# Designing an antibody against acylphosphatase

The target is an animal acylphosphatase, a small enzyme that hydrolyzes acyl phosphates. The site spans a helix, the loop after it and a stretch near the C-terminus.

Target sequence: MSLLDKLVRIAVSIIIIDLQYTRLTALEHSLAGWVMNTSHKTVVGQLQGKKASVRLMKKWLKETGSPKSRIDRCKFSNEKTISSLEFSTFTIRK

Starting antibody Fv: VH: DVQLQESGPSLVKPSQTLSLTCSVTGDSVSSGNWSWIRKFPGNRLEYMGYVDLSGGAEYNPSLKSRISITRDTSKNQYYLDLNSVTTEDTATYYCANLPLKYWGQGTLVTVSA VL: DIVLTQSPATLSVTPGNSVSLSCRASQSVNKLLHWYQQKSHESPRLLIKYASELVSGIPSRFSGSGSGTDFTLSINSVETEDFGMYFCQQVNTEHLTFGGGTKLEIK

Here is the predicted structure of the unmutated complex.
Amino acid sequence: MSLLDKLVRIAVSIIIIDLQYTRLTALEHSLAGWVMNTSHKTVVGQLQGKKASVRLMKKWLKETGSPKSRIDRCKFSNEKTISSLEFSTFTIRK
Amino acid sequence: DVQLQESGPSLVKPSQTLSLTCSVTGDSVSSGNWSWIRKFPGNRLEYMGYVDLSGGAEYNPSLKSRISITRDTSKNQYYLDLNSVTTEDTATYYCANLPLKYWGQGTLVTVSA
Amino acid sequence: DIVLTQSPATLSVTPGNSVSLSCRASQSVNKLLHWYQQKSHESPRLLIKYASELVSGIPSRFSGSGSGTDFTLSINSVETEDFGMYFCQQVNTEHLTFGGGTKLEIK
Repeated sequence: MSLLDKLVRIAVSIIIIDLQYTRLTALEHSLAGWVMNTSHKTVVGQLQGKKASVRLMKKWLKETGSPKSRIDRCKFSNEKTISSLEFSTFTIRK
Repeated sequence: DVQLQESGPSLVKPSQTLSLTCSVTGDSVSSGNWSWIRKFPGNRLEYMGYVDLSGGAEYNPSLKSRISITRDTSKNQYYLDLNSVTTEDTATYYCANLPLKYWGQGTLVTVSA
Repeated sequence: DIVLTQSPATLSVTPGNSVSLSCRASQSVNKLLHWYQQKSHESPRLLIKYASELVSGIPSRFSGSGSGTDFTLSINSVETEDFGMYFCQQVNTEHLTFGGGTKLEIK
């Protein structure tokens, strides 16, 4: 496995976003993981996949959902290189 | 970029299994989610299901009892098997990625005695 | 299942004029609706994703709008290569469904 194919995982917290839109976009980038609503109308989750795919998804999350505002709508934490995916697909959790 | 191509028989008899292959180039079958769609005479499109990153599958409930979608990562192919076909299964069959951005050219399958 | 009703079934237009195609969902799909073009003997081509996002490589004369249950595909100044079938598709559920299509034909 080359360095270009390194797998990473990262946690996300998103102020406002549609869960299905997020899931479909994650699938488009071949990412595994999950997202869910919190009791505070925010979305939390985890992204796993190739480092390049995670970067594209992070860019999308920062730029999508509010075309008129530059306020940060998401936070990323706990980025870590992993040896294998921990999820088989990308799901919406309850 | 990513290219998909369907192959398989163009004629299948009623009660037989319709089996199609999708060959994928420009991406790995193991790295994506891959689907089958069909278009009936009269231009009605029906989503059939997909195979996921783990090789598991999700199916349209109307087909669930007779459909199977599988893959072979060593050949970079995925497959459609539709059991117990009738003349109502006559359609053009397409393979496509999920979210249906890249499509194959389609293959017409006629179910006729 | 979410039913998508497209209208009109057939739309005749002279090249150079503008048109709007309608897709109505039986229940809200938020902005989770795509538009496809399919010309004779070709596979479907994704034009618009998520109601209004133009796909890279699609001419800017195509645009999409709507949210909830009512969606519109607009083609500004129709060109001869635009004639064919247009389908909407909802992606709000895992059981993706398509509309019945609108045929765009020369007047």

All structures and binding changes here are computed, not measured. H: and L: mark the antibody's heavy and light chains, and residues without a prefix belong to the target. Numbering is sequential along each chain. Each variant is made from, and compared with, the best design so far.

## The helix and its flanking loops

What does L:Y50A do in CDR-L2?

Prediction: The calculation disfavors it. L:Tyr50 lies against Tyr21 and Leu24 on the helix, and alanine probably leaves that surface uncovered. The variant has no reliable pose, so its contacts are unknown.

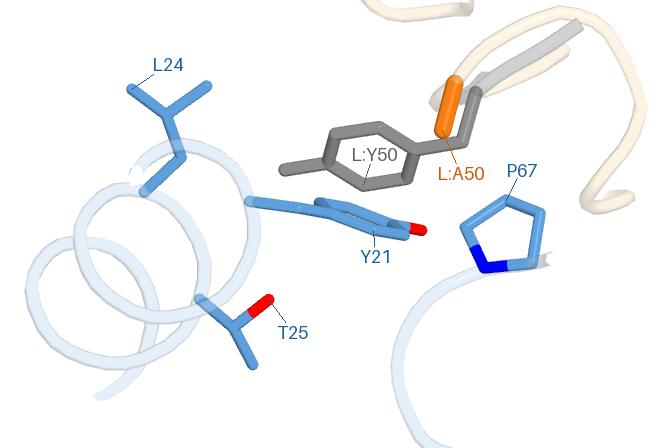
L:Y50A beside Tyr21, Leu24 and Thr25, with the old side chain gray, the new one orange and target residues blue. Dashes in these pictures mark polar contacts in a single prediction; the text counts only contacts that most of the models share.

How does H:L53I + H:L98N fare?

Prediction: The pair is disfavored. H:Leu53 in CDR-H2 only grazes Ser30, Leu31 and Ser88, while H:Leu98 in CDR-H3 brushes Leu27. Polar asparagine may suit that leucine poorly, but the edits are not separated and the model gives no dependable pose.

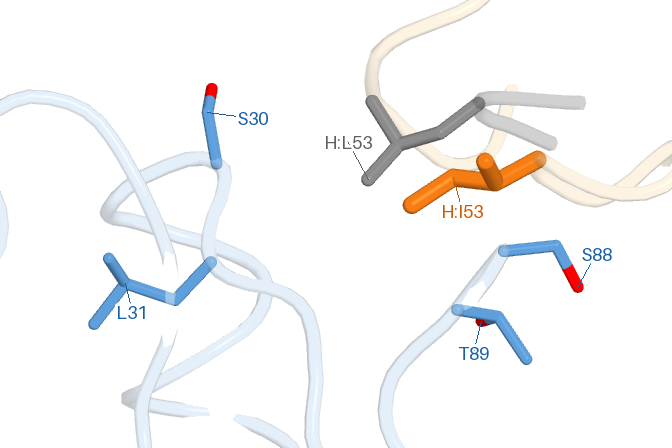
H:L53I near Ser30, Leu31, Ser88 and Thr89.

What follows from L:V91G in CDR-L3?

Prediction: This edit is strongly disfavored. L:Val91 packs against Leu24 while its backbone hydrogen-bonds to Gln20. Glycine removes the nonpolar side chain and may loosen that backbone, although no trustworthy pose is available to confirm this.

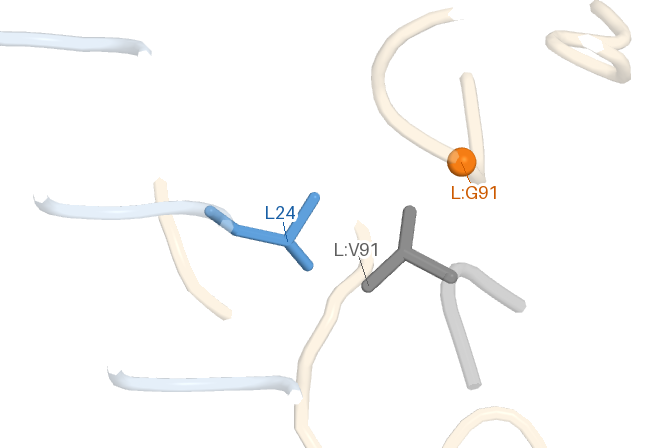
L:V91G next to Leu24.

What happens with H:L98F?

Prediction: The calculation favors it, and it is carried forward. Where leucine only brushes Leu27, phenylalanine rests on both Leu24 and Leu27, so the broader ring plausibly buries more of the helix's nonpolar face. H:Asn33 also gains a hydrogen bond to the Leu27 backbone, while L:Glu94 stops packing against Arg23.

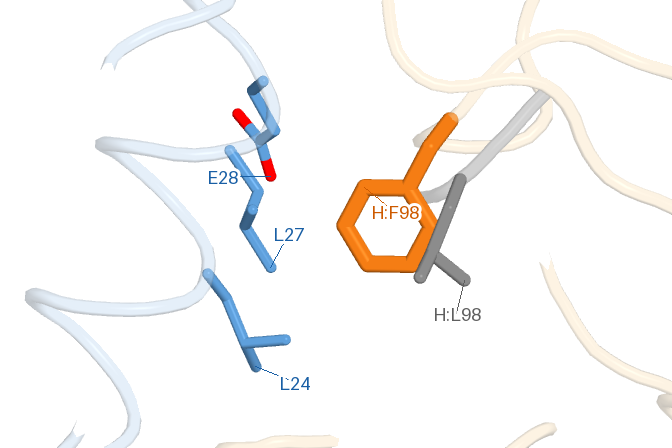
H:L98F with Leu24, Leu27 and Glu28.

What is the effect of H:S31Y + L:V91F?

Prediction: Together they are disfavored. H:Tyr31 in CDR-H1 keeps the backbone hydrogen bond to Ser30 and reaches Leu7 and Lys50. L:Phe91 retains valine's contacts, and L:Leu32 now meets Leu24. The H:Asn33 bond to Leu27 disappears, but the contacts do not clearly explain the setback.

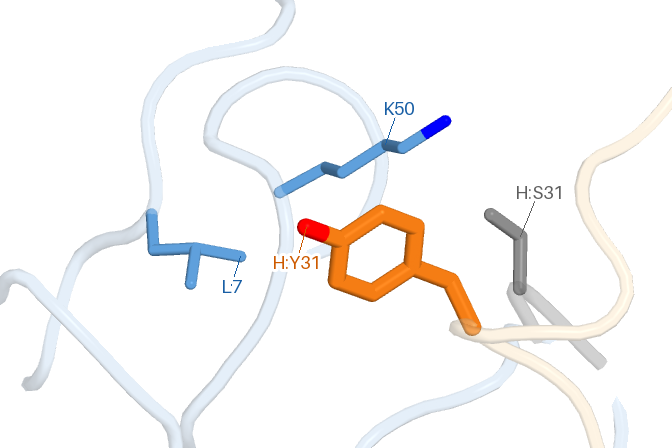
H:S31Y alongside Leu7 and Lys50.

## The heavy-chain loops and the helix end

How does the calculation judge H:N33Y + H:D52G?

Prediction: It strongly favors the pair, and both edits are kept. H:Asn33 in CDR-H1 offers a hydrogen bond to the Leu27 backbone. Tyrosine instead bonds to the Leu31 backbone and packs against Leu27, Ser30, Leu31 and Thr89, bridging two parts of the site.

In CDR-H2, H:Gly52 gives up aspartate's contact with Thr89 and only skims Ser88, while H:Leu53 loses its packing on Ser30. Glycine may make room for the ring, but neither edit is tested alone.

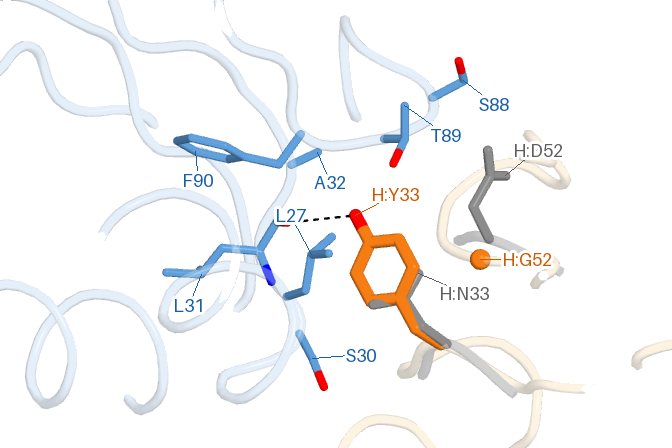
H:N33Y + H:D52G among Leu27, Ser30, Leu31, Ser88 and Thr89.

What comes of H:Y33E + H:P99G?

Prediction: This variant is disfavored. Glutamate keeps only the Leu27 contact, and glycine in CDR-H3 loses proline's packing against Glu28. Gains elsewhere, including hydrogen bonds from H:Ser31 to Lys50 and H:Ser54 to the Phe87 backbone, apparently do not compensate.

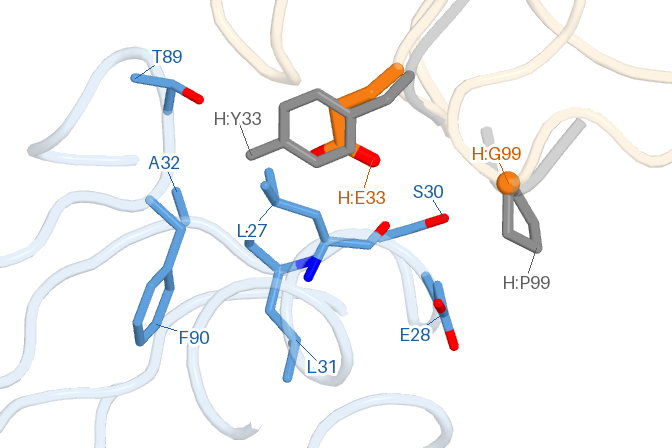
H:Y33E + H:P99G near Leu27, Glu28, Ser30, Leu31 and Thr89.

## Both sides of the helix

What does L:L32F do in CDR-L1?

Prediction: The edit is disfavored by the calculation. Phenylalanine adds Asp18 and Leu24 to leucine's contacts with Gln20 and Tyr21, and L:Asn92 gains a backbone bond to Gln20. However, H:Tyr50 loses its hydrogen bond to Arg23 as it packs against Thr89. The bulkier ring may shift the whole fit.

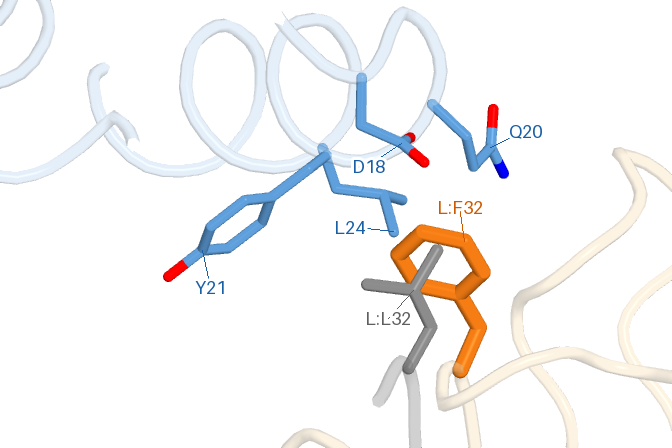
L:L32F with Asp18, Gln20, Tyr21 and Leu24.

Where does H:Y33L + L:T93V leave the design?

Prediction: The combination is disfavored. Like glutamate, leucine at H:33 holds only Leu27, suggesting that nonpolar character cannot replace tyrosine's reach and hydroxyl. Either residue at L:93 in CDR-L3 merely grazes Gln20. H:Tyr50 again loses its bond to Arg23, although H:Ser31 gains one to Lys50.

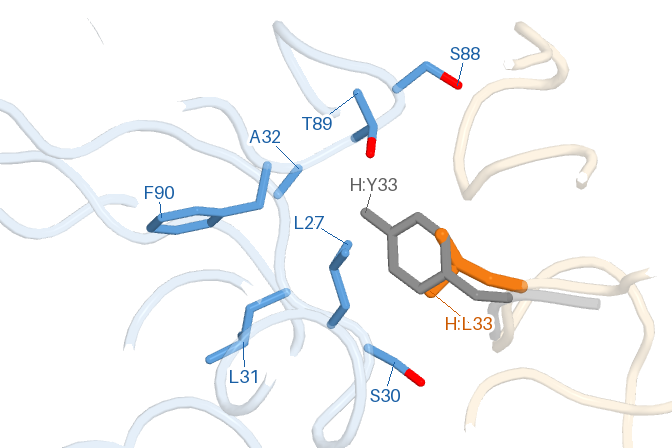
H:Y33L near Leu27, Ser30, Leu31 and Thr89.

What changes with H:F98Y?

Prediction: The calculation disfavors the added hydroxyl. H:Phe98 by now packs against Leu24, Leu27 and Glu28, whereas tyrosine keeps only the last two. A polar tip probably fits poorly here and draws the ring away from Leu24.

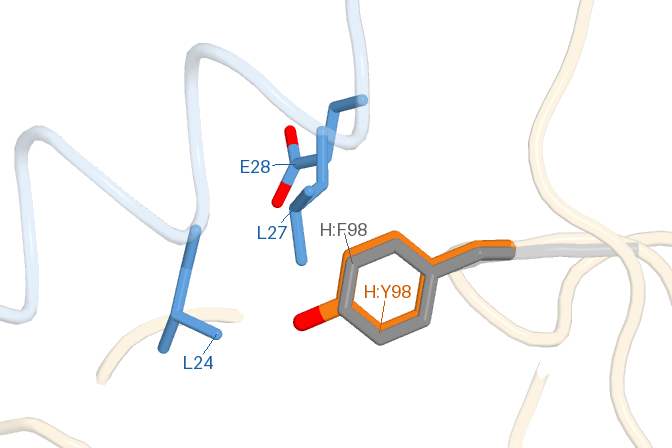
H:F98Y beside Leu24, Leu27 and Glu28.

## The second loop of each chain

How does H:Y50L + H:G56N + L:T93Q compare?

Prediction: The trio is disfavored. H:Tyr50 hydrogen-bonds to Arg23 and Thr89, while leucine has no lasting target contact. H:Asn56 packs against and bonds to Ser88, which glycine only skims, and H:Glu58 gains a bond to Thr89. L:Gln93 still just brushes Gln20. Losing the tyrosine may outweigh these gains.

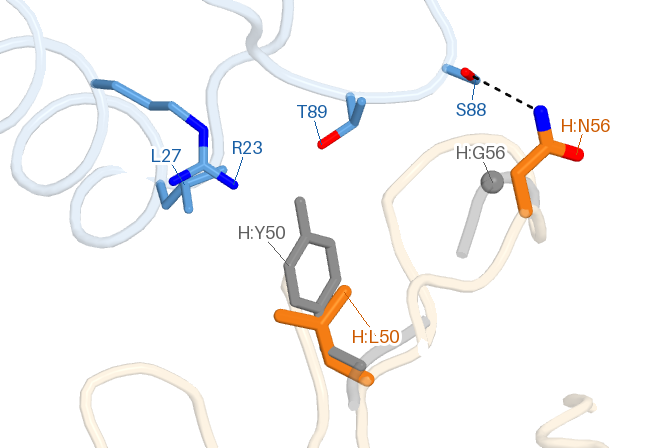
H:Y50L + H:G56N with Arg23, Leu27, Ser88 and Thr89.

What is the result of L:E53Q?

Prediction: The calculation is essentially indifferent, and the edit is not kept. Glutamine hydrogen-bonds to Tyr21, as L:Glu53 does in the starting design but not steadily in the best design so far. Neither this bond nor the charge seems to matter much.

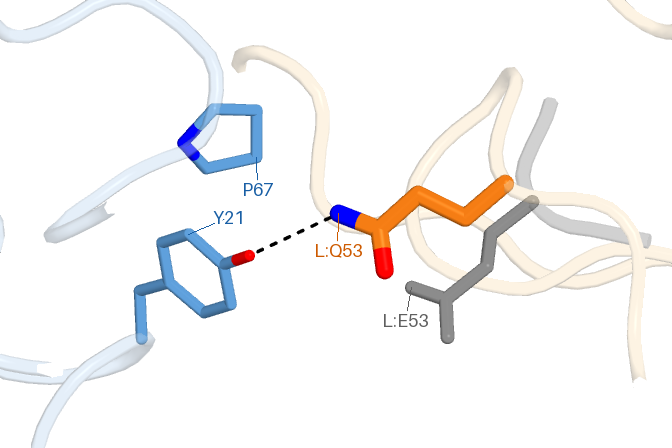
L:E53Q near Tyr21 and Pro67.

What about H:Y50D + H:S54T + H:G56V?

Prediction: These edits are jointly disfavored. H:Thr54 adds Leu85 to serine's contact with Ser88, and H:Val56 also packs against Ser88. But aspartate loses tyrosine's bonds to Arg23 and Thr89, and H:Tyr33 stops packing against Leu31. Although its charge complements arginine, aspartate is probably too short to reach it.

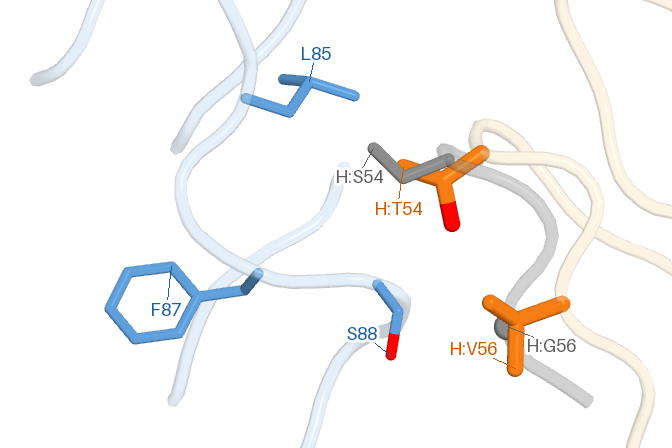
H:S54T + H:G56V beside Leu85, Phe87 and Ser88.

## Around Ser88 and along the helix

What does H:G52N + H:P99G + L:L96F bring?

Prediction: This set is favored and carried forward. H:Asn52 packs against Ser88, which glycine barely reaches. In CDR-L3, L:Phe96 meets Leu24, where leucine has no steady target contact. H:Gly99 only grazes Glu28, and H:Leu53 loses packing against Leu31.

Fuller burial of Leu24 is a plausible benefit, though no edit is isolated. H:P99G also appears in a disfavored variant, so its own effect is unresolved.

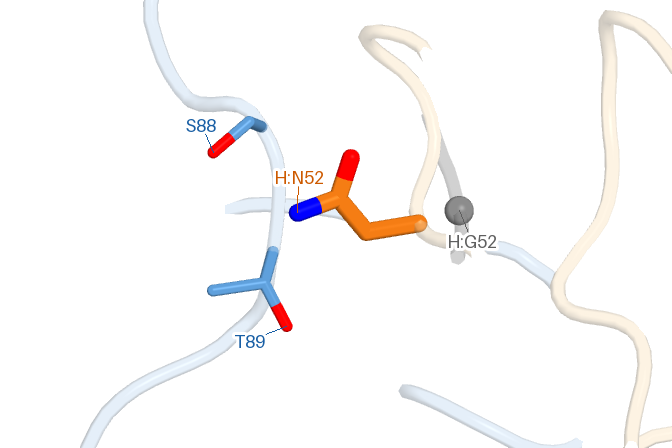
H:G52N next to Ser88 and Thr89.

How does the design respond to L:L32M?

Prediction: The result is about level, so leucine stays. Methionine makes the same contacts with Gln20 and Tyr21, while L:Tyr50 loses packing against Glu28. This position seems to accept a flexible chain of similar size more readily than a ring.

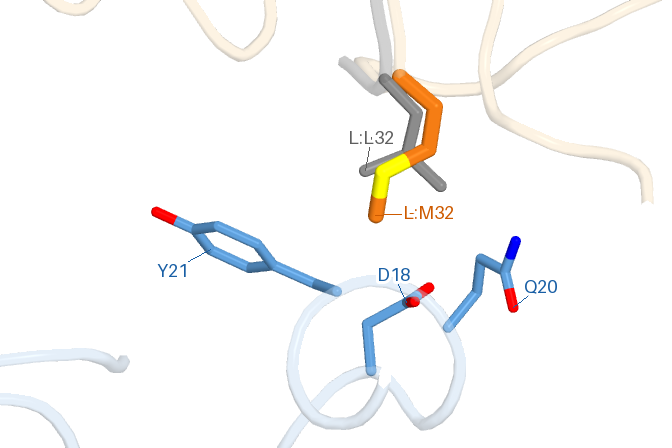
L:L32M with Asp18, Gln20 and Tyr21.

## The whole interface

The best design overall carries H:N33Y + H:D52N + H:L98F + H:P99G + L:L96F. The calculation strongly favors it over the start and models its interface confidently.

Final sequence: VH: DVQLQESGPSLVKPSQTLSLTCSVTGDSVSSGYWSWIRKFPGNRLEYMGYVNLSGGAEYNPSLKSRISITRDTSKNQYYLDLNSVTTEDTATYYCANFGLKYWGQGTLVTVSA VL: DIVLTQSPATLSVTPGNSVSLSCRASQSVNKLLHWYQQKSHESPRLLIKYASELVSGIPSRFSGSGSGTDFTLSINSVETEDFGMYFCQQVNTEHFTFGGGTKLEIK

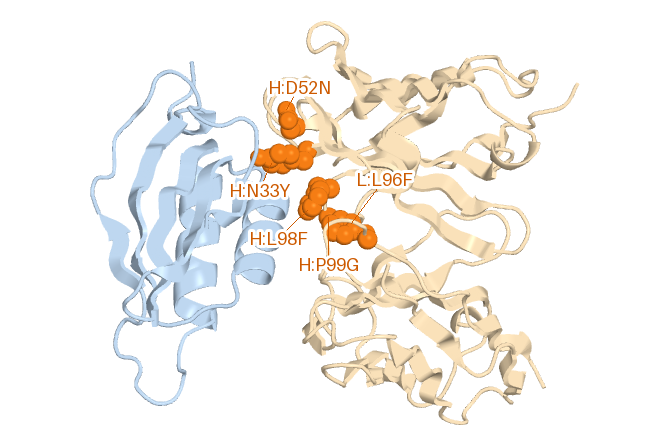
The final complex, with the target pale blue, the antibody pale orange and side chains that differ from the start as orange spheres.

The predictions favor nonpolar cover for the helix around Leu24 and Leu27. Phenylalanine suits H:98, and valine at L:91 and tyrosine at L:50 appear to carry the same patch, joined by L:Phe96. Leucine or methionine at L:32 fits against Gln20 and Tyr21. At the edge, L:Lys49 forms a salt bridge with Glu28, though it is never varied.

On the other side, the predictions favor tyrosines that combine length with hydrogen bonding: H:Tyr33 reaches the Leu31 backbone and Thr89, and H:Tyr50 reaches Arg23. The evidence for both comes from combined edits. H:Asn52, H:Leu53 and H:Ser54 complete the modelled contact around Ser88.

The calculation argues against stripping the side chains at L:50 or L:91, adding a hydroxyl at H:98, placing phenylalanine at L:32, or shortening either of those heavy-chain tyrosines. Extra contacts at the rim do not appear to repay losses at these central positions.